# Side-chain replacements in a minibinder against a phosphotransferase IIA component

The surface covered by the binder was a largely hydrophobic helical face and a neighbouring loop, bordered by arginines and histidines. It belonged to a mannitol/fructose-specific IIA component (Ntr-type) of the phosphotransferase system from Spirochaetota.

Target sequence: MNYRVNAVEAQVFFDNGSVVWELESETKYDAIHEVIYRSPIFRNLPGFDLDQFYQVVHHRESLQSTGFGHGVAVAHGRTPMVADSVVALGVSRQGIDYQAMDNRPVHLLFVVATHPDQQLNYLKVLSSLITLVRQESFRREIFACLCQEEIEEKLCHGMARILMKTGRRESFTL

Starting binder, 77 residues: DKEEDLRFYFNLLRSFLDIVPGNERLQRFVRLLMKAAREDPNPDLNMKRYLAFVHYATKGGISDEELYRKVFSIKEN

The two are predicted to dock like this:
């Protein structure tokens, strides 16, 4: 039996209103707030308190910037309000003054909610996202998109491609 | 820029440590990845090792010794 993550799972991950385009906020905490409050993927989660989650993310970000470089940040918070990792993306062509570690604006702001007991799942999600967005060509593709739906499609396709490569290595054919 | 890629890598690993505070095995391997990157600051090698770590750590059923071997036997060239 082949055990692998497939393109349908990746598509569901991003098709549920996970992309906010374009962010109007110009600073770190306003942008984080905007992604959380505008993203349908957070707003439509049963039992998910947006304000409580924002406070968790705000606190975590205040300890150490999650602006990794290359215009990318991954703000995150651990919360029992989710069963699995939930990821939203905010896109800002103008750039966010995020105080990123490379002192450059952030253009791709990911906000991740993960359950405290799902560390391996978060690791897989984060690693897949980072593998995709560290590629300058992929970031340029995102910035060339003309609408939110194109961004969601590019993310879904890119994530599915990465997850399929991982699944091939784990194939089990008995 | 290779220096920017290495800084990106360290920031990724630091963020990871924030996420897994209760998992000593994962934290130990993340710190081993940091140590290796300081000793050999090759960004492509470091990412290959990171991805191998994620791959094998998420499969389950692998000992610490075998996980270490799978990850750190990876060499550039």
């Amino acid at each position: 039996m082949n055990y692998r993550v497939n393109a349908v799972e990746a598509q569901v991950f991003f098709d549920n209103g996970s992309v906010v385009w374009e962010l109007e906020s110009e600073t770190k905490y306003d942008a984080i707030h905007e992604v959380i409050y505008r993203s349908p993927i957070f707003r439509n989660l049963p039992g998910f308190d947006l304000d409580q989650f924002y406070q968790v993310v705000h606190h975590r970000e205040s300890l150490q910037s999650t602006g990794f470089g290359h215009g990318v940040a991954v703000a995150h918070g651990r919360t029992p309000m989710v069963a699995d990792s939930v990821v939203a993306l905010g896109v800002s062509r103008q750039g966010i003054d995020y105080q990123a570690m490379d002192n450059r604006p952030v253009h791709l702001l990911f906000v991740v909610a993960t359950h405290p007991d799902q560390q391996l799942n978060y690791l897989k999600v984060l690693s897949s996202l980072i593998t995709l967005v560290r590629q300058e060509s992929f970031r340029r593709e995102i910035f060339a998109c003309l609408c939110q739906e194109e961004i969601e499609e590019k993310l879904c396709h890119g994530m599915a491609r990465i997850l399929m490569k991982t699944g091939r290595r784990e194939s089990f054919t008995l | 820029d290779k220096e920017e890629d290495l800084r990106f890598y360290f920031n990724l690993l630091r963020s990871f440590l924030d996420i897994v505070p209760g998992n000593e095995r994962l934290q130990r391997f993340v710190r081993l990845l940091m140590k290796a990157a300081r000793e050999d600051p090759n960004p492509d090698l470091n990412m290959k090792r990171y991805l191998a770590f994620v791959h094998y750590a998420t499969k389950g059923g692998i000992s610490d010794e075998e996980l270490y071997r799978k990850v750190f036997s990876i060499k550039e060239n």

The binder met this surface mainly through its first and third helices. Each round made replacements in the baseline, meaning the best design up to that point. All structures and outcomes were computed predictions, and none was confirmed by experiment.

1. F16S+P21E changed a helix 1 phenylalanine that lay against target L123 and a loop proline that rested on target R78. The model suggested that the pair left affinity far higher than before, and it became the baseline. S16 only grazed target L123 and L126, while E21 formed a salt bridge with target R78 and a backbone hydrogen bond to target Q119. Binder D18 also gained a hydrogen bond to target H76. Placing an acid at this basic rim was a plausible cause, although neither replacement was tested alone.

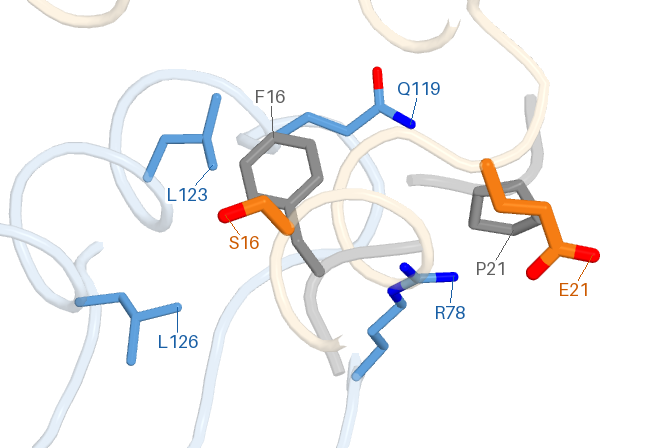
F16S+P21E near target R78, Q119, L123 and L126, with old side chains in gray, new ones in orange and target residues in blue. In every panel, a dashed line is a polar contact in that particular model; the text goes by what most predictions agree on, which may be fewer bonds.

2. E4S replaced a helix 1 glutamate that leaned on target H70 and formed a salt bridge with target R104. The variant was predicted to perform on par with the baseline and was not kept. S4 retained only a faint contact with target H70. The salt bridge seemed to be worth little, as is common for ion pairs exposed to water.

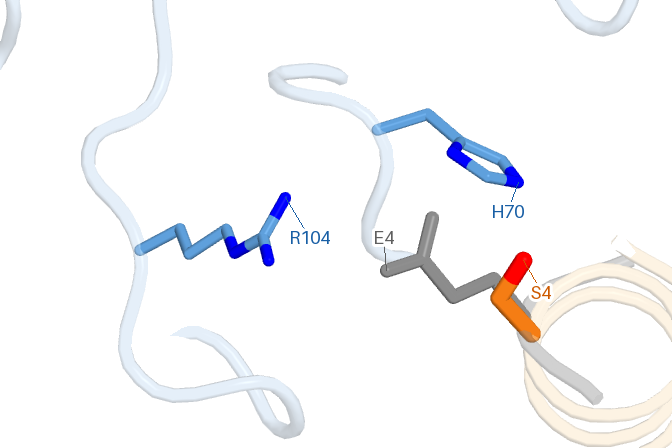
E4S beside target H70 and R104.

3. I19S+Y56T altered a helix 1 isoleucine nestled among target Q119, Y122, L123 and L126, and a helix 3 tyrosine that brushed target E170 and F172. Relative to the baseline, the pair seemed to disfavor complex formation in the model and was dropped. S19 kept the backbone hydrogen bond to target Q119 but packed only against target Y122, and T56 made no lasting contact. Lost hydrophobic packing at position 19 was the likelier cause, given how little Y56 had touched.

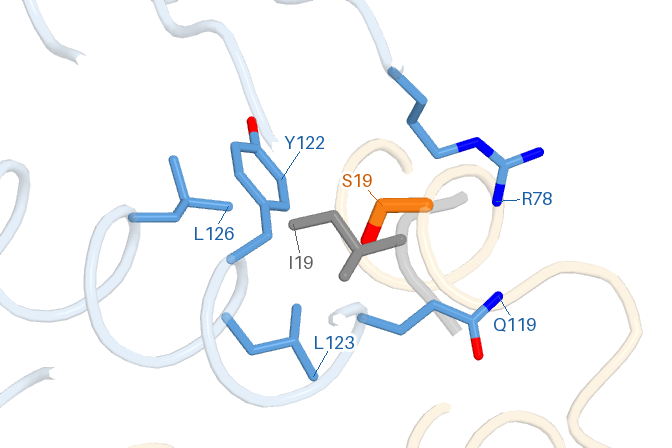
I19S among target R78, Q119, Y122, L123 and L126.

4. S15N+T58S involved a helix 1 serine in light contact with target F68 and L126, and a helix 3 threonine lying on target L120 and K124. Swapped into the baseline, the pair did not appreciably alter predicted binding and was set aside. N15 hydrogen-bonded to target R60 and met F68, while S58 hydrogen-bonded to target K124 but left L120. The new polar contacts may simply have offset the lost packing.

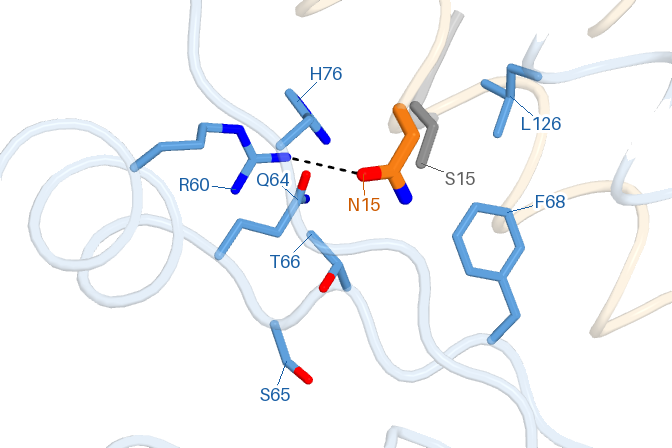
S15N with nearby target residues, including R60, Q64, F68 and L126.

5. V20L lengthened a side chain at the end of helix 1 that sat against target L123. Its effect on binding was computed, and the call was favorable, so L20 entered the baseline. The leucine contacted the same target residue, while binder E21 gained a salt bridge with target R60 and binder E4 a hydrogen bond to the backbone of target H70. The longer side chain probably fitted this hydrophobic patch better and may have helped to seat the adjoining loop.

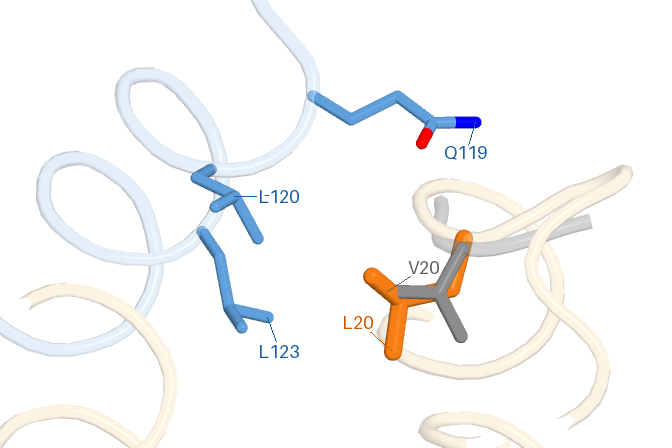
V20L beside target Q119, L120 and L123.

6. M47E+V54H changed two helix 3 residues, a methionine against target R134 and L174 and a valine against target L123, K124 and S127. Compared with the baseline, the variant's predicted binding was judged far worse, and it was discarded. E47 formed a salt bridge with target R134. H54 hydrogen-bonded to the backbone of target K124 but lost the contact with S127. These bonds probably failed to repay the cost of putting polar groups where nonpolar ones had packed, though the blame could not be divided.

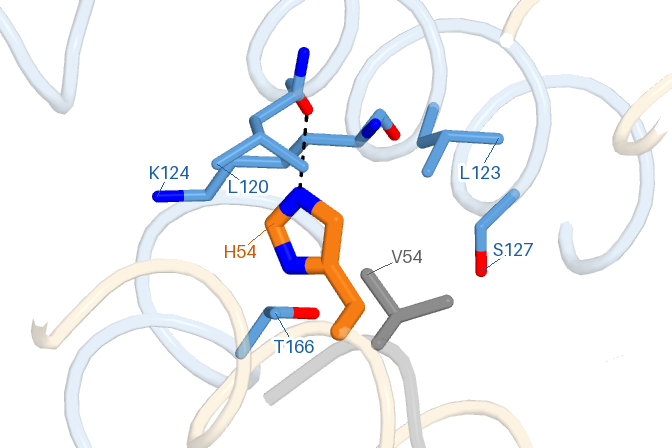
V54H with target L120, L123, K124, S127 and T166.

7. E4A+N23D removed the glutamate that hydrogen-bonded to target H70, paired with R104 and lay near the like-charged D102, along with a loop asparagine that skimmed target Q119. In the prediction the variant performed about as well as the baseline, which stayed in place. A4 hardly reached target H70, and D23 had no consistent partner. As in round 2, the glutamate's contacts looked dispensable, perhaps because repulsion from target D102 offset them.

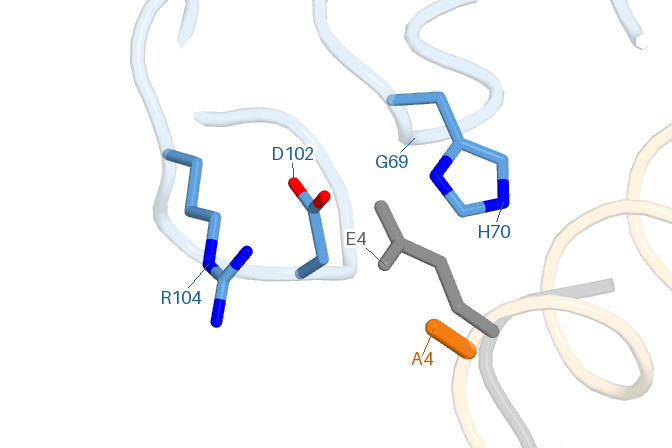
E4A near target G69, H70, D102 and R104.

8. S15T added a methyl group to the serine that lightly touched target Q64, F68 and L126. It seemed to leave modelled complex formation unaffected and was not carried forward. T15 sat more firmly against target F68 and L126, to no evident benefit. Together with round 4, this suggested that position 15 tolerated several small polar side chains.

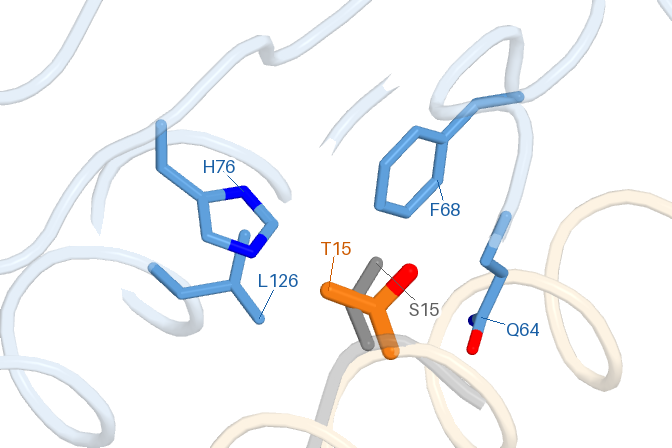
S15T among target Q64, F68, H76 and L126.

9. L20V+M47D restored valine where leucine lay on target L123, and replaced the methionine that contacted target R134 and L174. Introduced into the baseline, the pair severely impaired predicted binding and was rejected. V20 made only glancing contacts, binder E21 lost its salt bridge with target R60, and D47 paired with target R134. Undoing round 5 presumably explained part of the drop. Its size, taken with round 6, hinted that an acid also suited position 47 poorly.

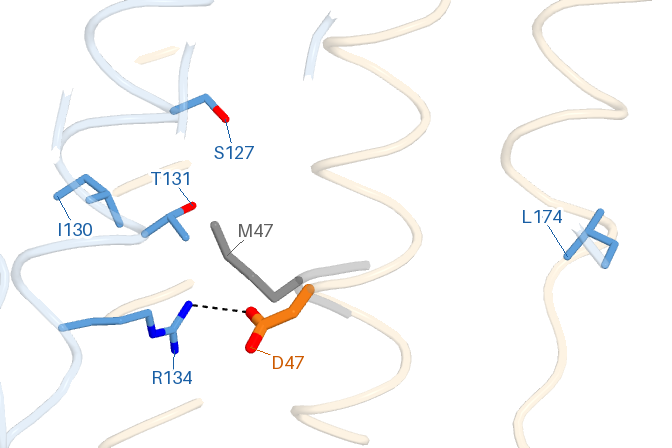
M47D with target S127, I130, T131, R134 and L174.

10. K59Q removed the charge from a helix 3 residue that only just reached target V5. The computed verdict on binding was neutral, and the baseline was retained. Q59 made no persistent contact with the target, consistent with a peripheral position where the lysine had contributed little.

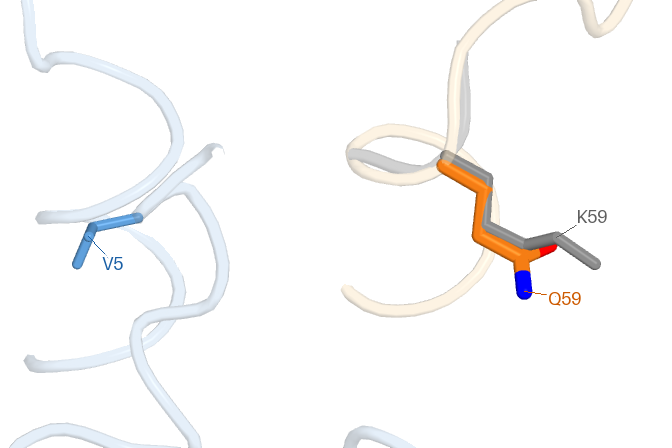
K59Q and target V5.

11. N11L replaced a helix 1 asparagine that hydrogen-bonded to the backbone of target G67 and F68 and also rested against F68. The model judged its binding far worse than the baseline's, so N11 stayed. L11 still touched target F68, but the hydrogen bonds were gone, as were those from binder E4 to target H70 and the contact of binder F8 with target G69. Leucine is close to asparagine in size but has no amide, which suggested that this group anchored helix 1 to the target loop.

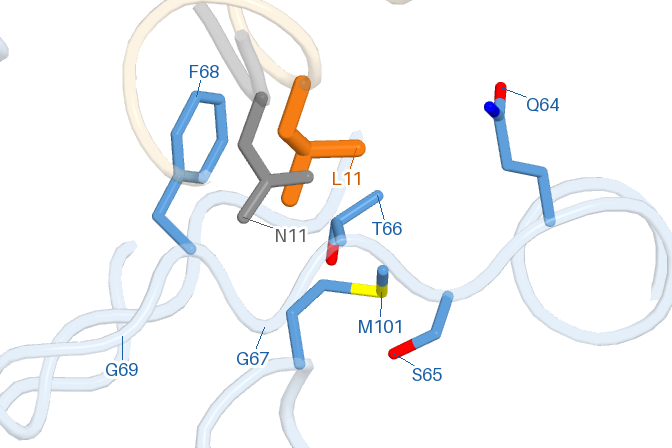
N11L beside target residues Q64 through G69 and M101.

12. I19L+F53W reshaped the isoleucine held among target Q119, Y122, L123 and L126, and enlarged a helix 3 phenylalanine that grazed target L123. The model put affinity lower than before, and the pair was not adopted. W53 settled against target L123, but L19 no longer packed with target Q119 or L126, and the salt bridge from binder E21 to target R60 was lost. Alongside round 3, this suggested that isoleucine's shape mattered as well as its hydrophobicity, although the tryptophan could have contributed.

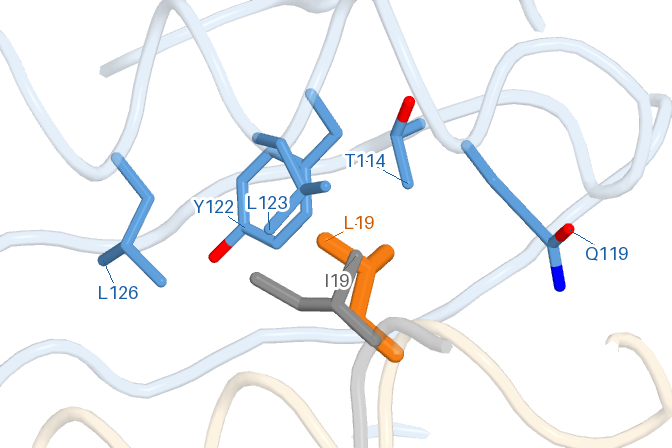
I19L among target T114, Q119, Y122, L123 and L126.

13. A57Y+K59I changed two helix 3 residues with marginal contacts, the alanine to target L120 and the lysine to target V5. The variant was predicted to perform worse than the baseline and was left behind. Y57 lay on target L120 and I59 on target E170, and further contacts appeared with target R169 and F172, while binder T58 lost its hold on target L120. The tyrosine may have displaced T58, but the contacts did not clearly explain the result.

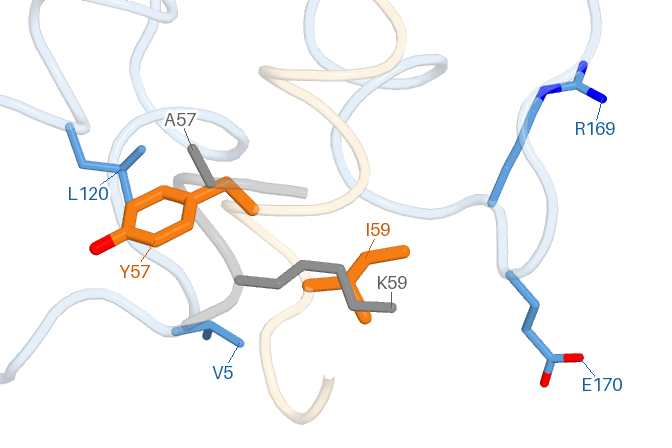
A57Y+K59I with target V5, L120, R169 and E170.

14. N11V+D18Q replaced the asparagine bonded to the backbone of target G67 and F68, and a helix 1 aspartate that paired with target R60 and hydrogen-bonded to H76. The combination appeared to disfavor the modelled complex, and the baseline stood. V11 touched target F68 and M101 without hydrogen bonding. Q18 traded the aspartate's bonds for a backbone hydrogen bond to target R60 and a hydrogen bond to target Q64. Losing the N11 amide probably hurt, as in round 11, but the effect of D18Q could not be separated.

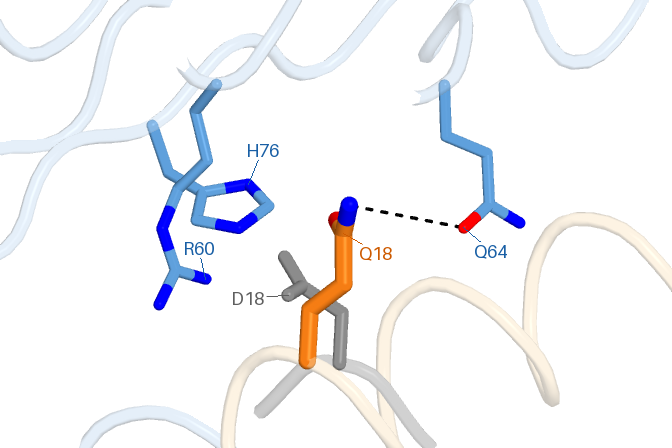
D18Q near target R60, Q64 and H76.

15. L12T+M47F altered a helix 1 leucine lying against target F68, L126 and I130, and the methionine against target R134 and L174. Placed in the baseline, the pair boosted predicted binding and was kept. T12 retained only the contact with target I130, while F47 spread across target I130, T131 and R134. An aromatic ring can cover nonpolar surface and lie along an arginine side chain, which may have outweighed the packing lost at position 12, though neither replacement was isolated.

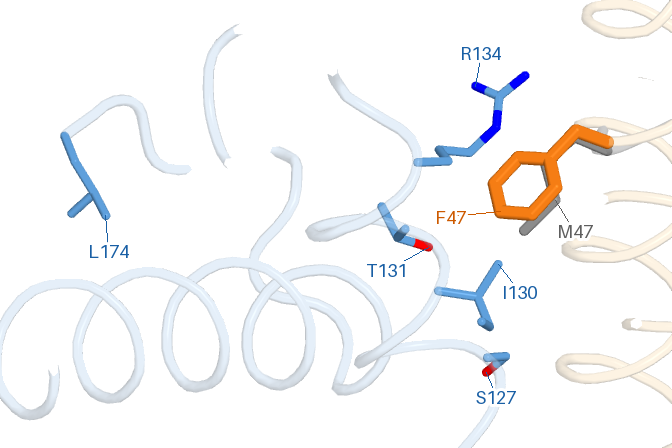
M47F with target S127, I130, T131, R134 and L174.

The best design overall came from round 15. It carried L12T+F16S+V20L+P21E+M47F and was predicted to bind far better than the start, with a confidently modelled interface.

Final sequence: DKEEDLRFYFNTLRSSLDILEGNERLQRFVRLLMKAAREDPNPDLNFKRYLAFVHYATKGGISDEELYRKVFSIKEN

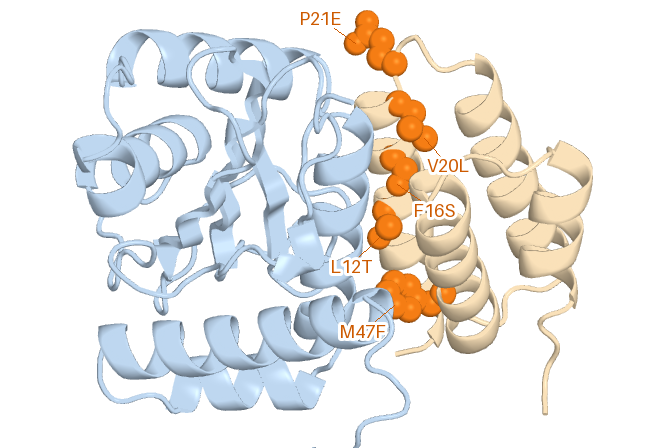
The whole final complex, with the target in pale blue, the binder in pale orange and the side chains that differ from the start as orange spheres.

Taken together, the predictions favored a hydrophobic centre with well-placed polar groups around it. On helix 1, that meant isoleucine at 19 and leucine at 20 against the patch around target L123, and asparagine at 11 to bond with the backbone of the target loop. Binder F8, never varied, spanned target F68, V72, I130 and R134. Acids at binder positions 18 and 21 complemented target R60 and R78, while on helix 3 an aromatic residue at 47 and valine at 54 covered the target helix, although the evidence for these four came from paired replacements. Binder positions 4 and 15 tolerated the small side chains tried. The predictions argued against a nonpolar residue at 11 and, less directly, against serine or leucine at 19, acids at 47, histidine at 54 and extra bulk at 53 or 57. Salt bridges to target R134 and R104 offered no evident advantage when made from positions 47 and 4.